Interviewer: We start with a 71-residue minibinder against a cupin domain-containing protein from Actinomycetes.

Target: MELSRVADARSYPVPPGAQDNGGYSRVRLQGLDRTTDPGFWIALATYLPGAAANRVAGNGAAVYLVIDGELRFRGQGQDLTLERFDSVLVNEDEDEAIEVSNETIDPARMLVSHTTTESARQHQLMS

Starting design: DFFKKFLYYKNKFRAFLAFWKGFRKIYRLIIETEEKSGSDDEKAREEIEELLIKMFRLVKAYLEILKQKFN

Predicted complex (target, then binder):
């Protein structure tokens, strides 16, 4: 088993096509460039008040699970507000980008679980 | 290299602005609550305590971002 401590985590580059307005941070916890790749990777994202980031759809599936605060998810014909422990699944067949924003005065955090795609491996190698 | 350095400082400043926007809003709510209630209003005191907790959580999240992204 492989340990990853969040206290040692550092943010990783924004993938091509994604936006970062500065009040957002994400760190890899498992997989990809952090630990042995089991076919998926896990990240932790933090959103300060008013922060937003586009989530670029790609080849692969992702689950976004809010662990603190609340986040608004807009895209793919939907406008959803997720509270603590709410989650959404984004399948690989959906190419439309999703905007995730914190429209509250509280910080928010979410767990991201994503299948390892060829695009993710290319981004890691190029970055 | 210059472009990477520019983006670093731009993003660090934008992180501060996000923090400050939230911090200033909480501060204004505390002041407004204090002005409405007078000196010995138990409900106003409870509201201010909740706002101070929110302020602490915001500072903690900002410091975490500084460590993760700009350290």
């Amino acid at each position: 088993m492989e340990l990853s401590r969040v206290a040692d985590a550092r943010s990783y580059p924004v993938p091509p096509g994604a936006q970062d307005n500065g009040g957002y941070s994400r760190v890899r916890l498992q997989g990809l460039d952090r630990t042995t790749d089991p076919g998926f990777w896990i990240a932790l994202a933090t959103y300060l008040p008013g922060a937003a980031a586009n989530r670029v759809a790609g080849n692969g599936a992702a689950v976004y699970l809010v662990i603190d605060g609340e986040l608004r998810f807009r895209g793919q014909g939907q406008d959803l507000t997720l509270e603590r422990f709410d989650s959404v699944l984004v399948n690989e067949d959906e190419d439309e980008a999703i905007e995730v924003s914190n429209e509250t005065i509280d910080p928010a955090r979410m767990l991201v679980s994503h299948t390892t795609t060829e695009s993710a491996r290319q981004h890691q190698l190029m970055s | 290299d210059f472009f990477k350095k520019f983006l670093y400082y731009k993003n660090k400043f934008r992180a501060f602005l996000a923090f400050w926007k939230g911090f200033r809003k909480i501060y204004r709510l505390i002041i407004e609550t204090e002005e409405k209630s007078g000196s010995d209003d138990e409900k106003a005191r409870e509201e201010i305590e909740e706002l101070l907790i929110k302020m602490f959580r915001l500072v903690k999240a900002y410091l975490e971002i500084l460590k993760q992204k700009f350290n």

How does it sit?

Designer: All structures and outcomes here are computed from models of the interface, not measured. On the binder's first helix, R14, A18 and K25 meet target N21, L48 and I105, respectively. On the second, K54 forms a salt bridge with target D106, while L58, A61 and I65 rest against target P49, P107 and the S25/T46/L48 patch. Binder K67 and Q68 hydrogen-bond to target A7, S11 and S25, and binder K69 pairs with target D20.

Interviewer: Before I put Q68N/K69H on the order sheet, is it predicted to hurt binding?

Designer: Yes, predicted binding suffers. The shorter N68 keeps a backbone bond to target S11 but loses the hydrogen bond to target S25. H69 bonds to target S11, giving up the D20 salt bridge and the Y24 backbone bond. Lost reach and charge may both matter.

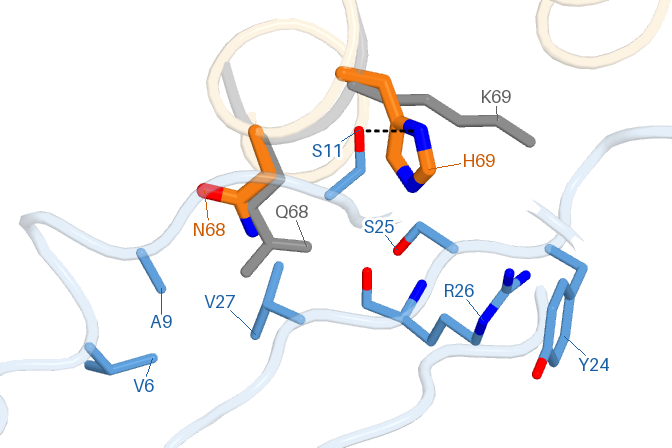
Q68N/K69H near target S11, Y24, S25 and V27, with old side chains gray, new ones orange and target residues blue. The close-ups each come from a single predicted structure, whose polar contacts are dashed; only those that persist from model to model count as bonds in the text.

Interviewer: Would A61Y/K69R be expected to bind weaker than the starting design, or stronger?

Designer: Far weaker, in the prediction. No reliable pose emerges. Arginine preserves the charge facing target D20, so I suspect tyrosine crowds target P107, where alanine fits, but either mutation could be responsible.

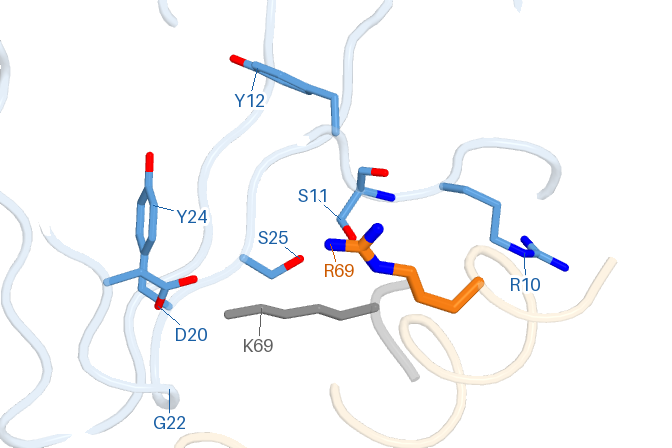
K69R overlaid on the earlier pose, near target S11, D20, Y24 and S25.

Interviewer: Would I65L outcompete the starting design in the model?

Designer: Yes, plausibly it would, and it becomes the best design so far. Leucine keeps target S25 and L48 and trades T46 for G23 and Y24, though binder R14 stops resting on target N21. Branching farther from the backbone may let it lie better along that strand.

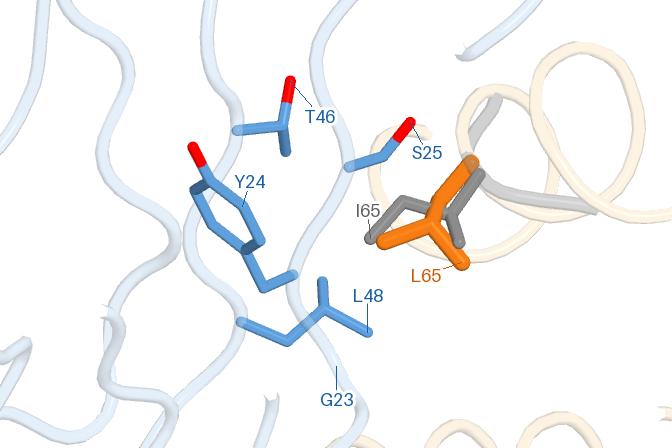
I65L among target G23, Y24, S25, T46 and L48.

Interviewer: Does adding A15E/K69E hurt predicted binding?

Designer: Yes, badly, and the model cannot place the binder with confidence. E69 would put a negative charge where lysine pairs with target D20. E15 adds another where alanine grazes target G22, G23 and L48. Repulsion and crowding are both possible.

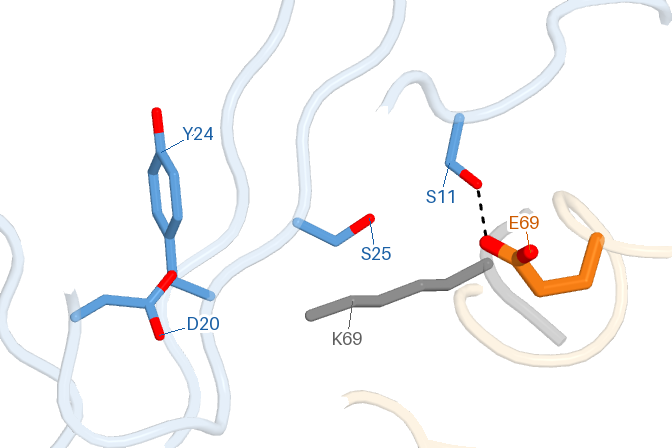
K69E near target S11, D20, Y24 and S25.

Interviewer: Is A15N/K67W predicted to bind weaker than the best design so far, or stronger?

Designer: Weaker, most likely. N15 gains a hydrogen bond to the backbone of target G23, but W67 finds no lasting partner, where lysine brushes target A7 and R10. Among other shifts, binder A18 leaves target L48, and Q68 loses its backbone pairing with target S11. The new bond apparently cannot compensate.

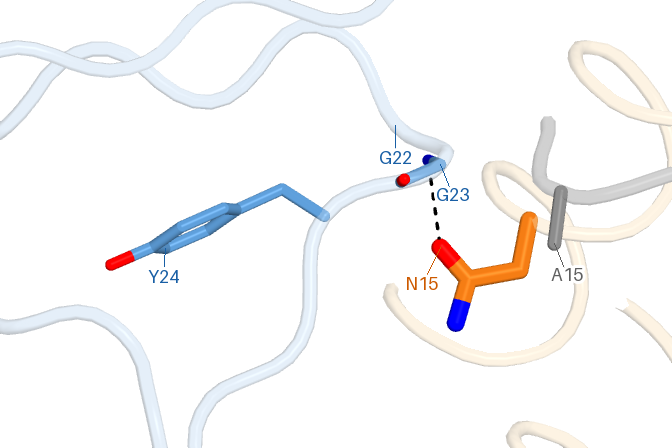
A15N beside target G22, G23 and Y24.

Interviewer: Would A18V win out over the best design so far in the model?

Designer: No, it would plausibly lose by a wide margin. Alanine sits against target L48, and with valine no dependable pose appears. Extra bulk might disturb the fit in this sequence, but there are no new contacts to confirm that.

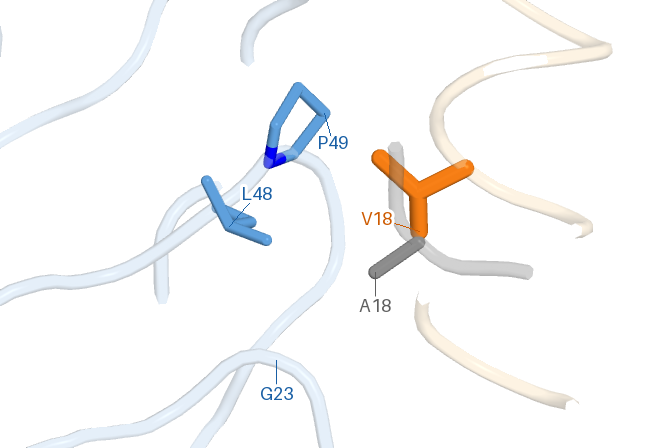
A18V overlaid on the earlier pose, near target G23, L48 and P49.

Interviewer: Should I expect L58V/Q68M to hurt binding?

Designer: Yes, predicted binding suffers greatly. Yet V58 still touches target P49 and P107, and M68 keeps the backbone bonds to target S11 and the contact with V27. Binder A18 loses target L48, while R14 and I26 gain contacts. These changes don't explain so large a drop.

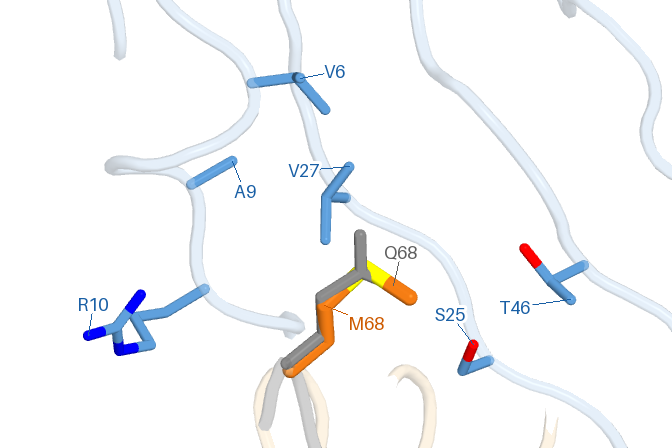
Q68M near target A9, R10, S25 and V27.

Interviewer: Does I26E/L29F come out weaker in the prediction, or stronger?

Designer: Much weaker, with no trustworthy pose. Both original residues only skim target I105. A charge and a larger ring could suit that greasy spot poorly, or upset the packing between the binder's helices.

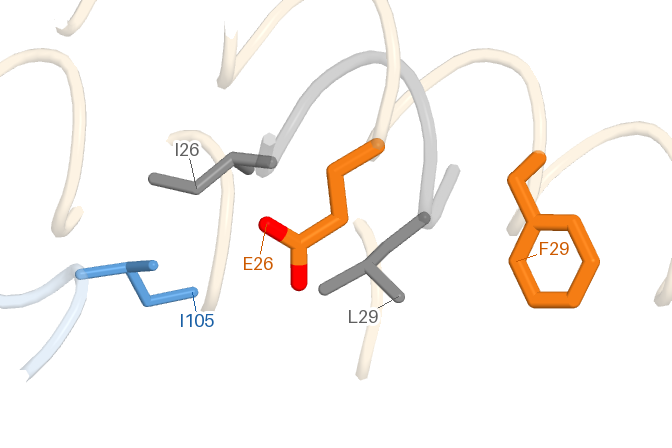
I26E/L29F overlaid on the earlier pose, near target I105.

Interviewer: Would D1S/A18V be predicted to outcompete the best design so far?

Designer: Yes, plausibly, and both mutations carry forward alongside I65L. V18 moves from target L48 onto N21 and G23. Binder R14 engages target N21 and the D20 backbone, and K54 reaches target I105, though L58 loses target P107 and K69 loses target S11.

Interviewer: How does that square with A18V alone?

Designer: D1S is the only difference, yet neither residue at position 1 holds on to the target. The contacts don't explain the reversal, so I credit only the pair.

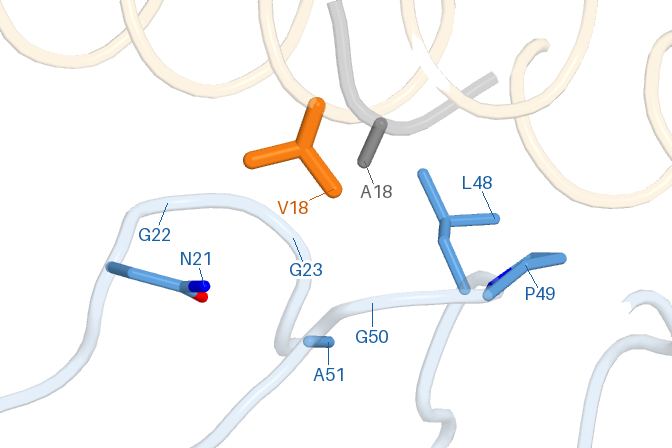
A18V near target N21, G22, G23 and L48.

Interviewer: Before I order V18A/L58A, does the model say it hurts binding?

Designer: Yes, severely, leaving no convincing pose. It trims the side chain resting on target N21 and G23 along with the one on target P49. Too little nonpolar surface may remain, although alanine at 18 serves in earlier designs.

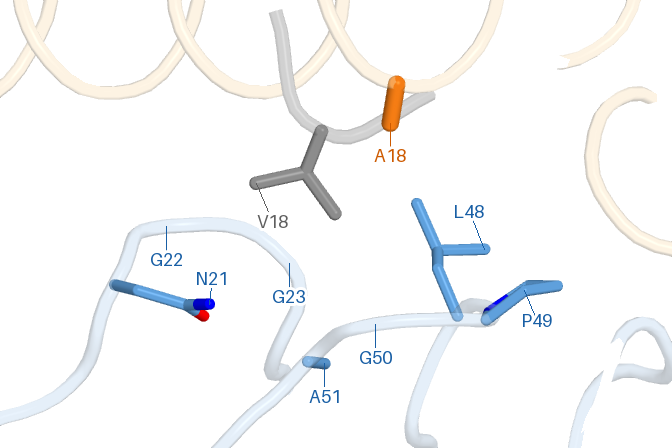
V18A overlaid on the earlier pose, near target N21, G23 and P49.

Interviewer: Would E46K be expected to bind weaker or stronger?

Designer: Far weaker, most likely, and the binder adopts a different pose. Neither glutamate nor lysine makes a sustained target contact from this second-helix position. Reversing the charge might act indirectly, but the contacts offer no reason.

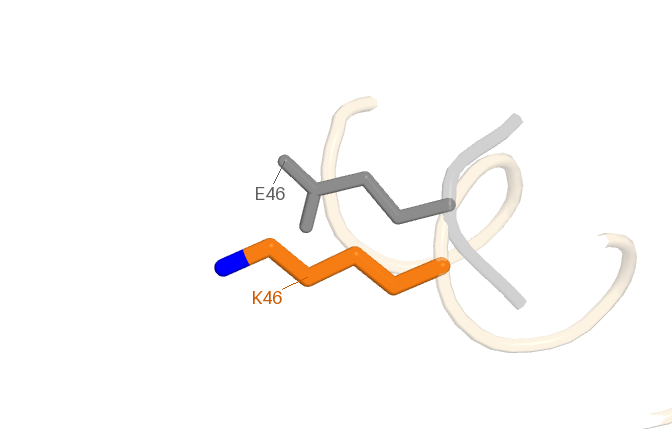
E46K with the old binder laid onto the new pose, and no target residue close enough to draw.

Interviewer: Would F19I/L51W beat the best design so far in the model?

Designer: No, it would plausibly fall far behind, and its placement is uncertain. Binder F19 lightly touches target L48, as L51 does target I105. Removing one ring and adding another could reshape the binder's core, though I can't separate the effects.

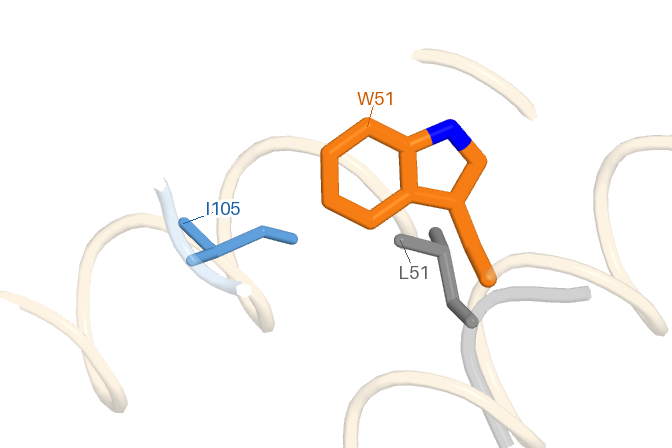
L51W beside target I105.

Interviewer: Is going back with L65I predicted to hurt binding?

Designer: No, it's essentially neutral in the model, and L65 stays. Isoleucine again trades target G23 and Y24 for T46, while binder K67 regains a bond to the backbone of target A7. Leucine's earlier advantage therefore seems to depend on the surrounding sequence.

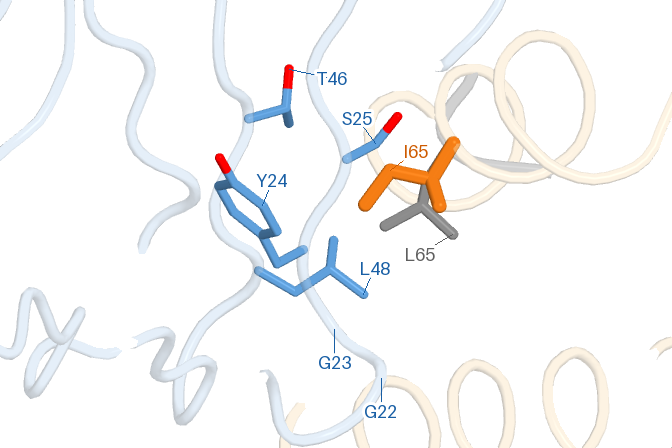
L65I among target G23, Y24, S25, T46 and L48.

Interviewer: Does Y62L bind weaker in the prediction, or stronger?

Designer: Much weaker, and no pose is well supported. Binder Y62 makes only glancing contact with target L48, so its ring may matter more for bracing the helices than for gripping the target.

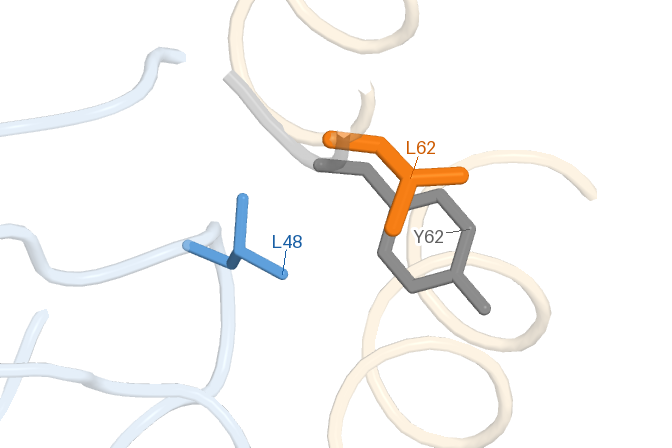
Y62L beside target L48.

Interviewer: Would V18A/L65D be expected to outcompete the best design so far?

Designer: No, plausibly it would lose heavily, without a credible pose. Alanine shrinks the side chain facing target N21 and G23. Aspartate puts a charge where leucine covers target G23 through S25 and L48. Burying it is probably costly, but this candidate doesn't isolate that.

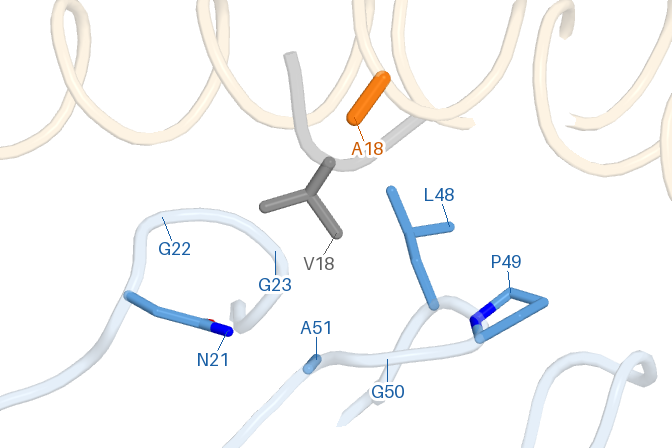
V18A overlaid on the earlier pose, near target N21, G23 and L48.

Interviewer: Before I put K67R/N71G on the order sheet, is it predicted to hurt binding?

Designer: No, it actually helps in the model, and both mutations are kept. K67 has no persistent contact here, whereas R67 lies against target A7 and hydrogen-bonds to the backbone of V6, A7 and A9. Arginine's broad, donor-rich tip suits exposed carbonyls at a helix end. G71 just brushes target R10, which N71 doesn't steadily reach. Arginine is the likelier contributor, but they change together.

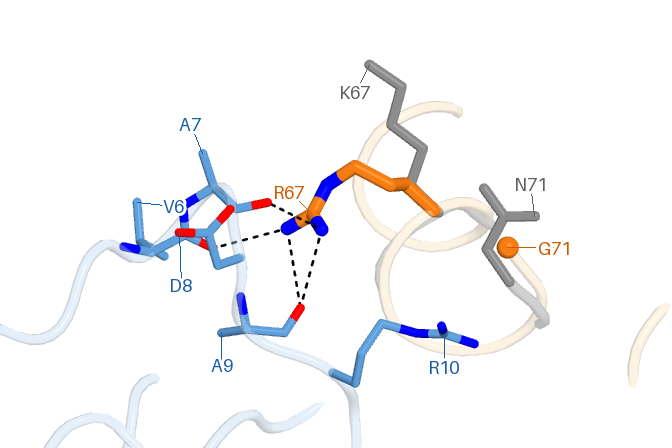
K67R/N71G near target V6, A7, A9 and R10.

Interviewer: Which design comes out best overall?

Designer: The one carrying D1S/A18V/I65L/K67R/N71G. Its predicted interface is confident and ranks far above the starting one.

Final design: SFFKKFLYYKNKFRAFLVFWKGFRKIYRLIIETEEKSGSDDEKAREEIEELLIKMFRLVKAYLELLRQKFG

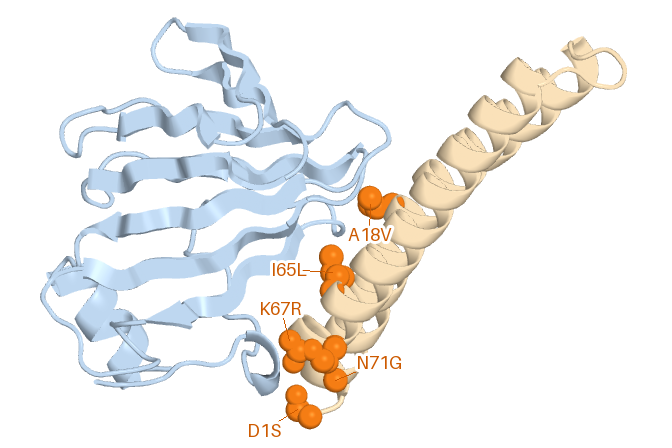
The whole final complex, with the target pale blue, the binder pale orange and side chains that differ from the start as orange spheres.

Interviewer: What does this target want from a binder?

Designer: The predictions favor a nonpolar center with polar anchors around it. In the center, that means leucine or isoleucine at binder position 65 over target S25 and L48, leucine at 58 on target P49, and alanine at 61 against target P107. Valine at 18 suits target N21 and G23, but is favored only together with S1.

Around it, they favor long side chains that donate hydrogen bonds or carry positive charge: R67 for the backbone of target V6, A7 and A9, Q68 at target S11 and S25, and K69 for target D20. The design also retains R14 by target D20 and N21, K54 at target D106 and K25 on target I105, though no candidate varies them.

The predictions disfavor candidates with acids at binder positions 65 or 69, a bulky ring at 61, or smaller residues at 58, although each of those comes paired with another mutation. They also favor leaving binder Y62 and E46 alone, despite how little either touches the target.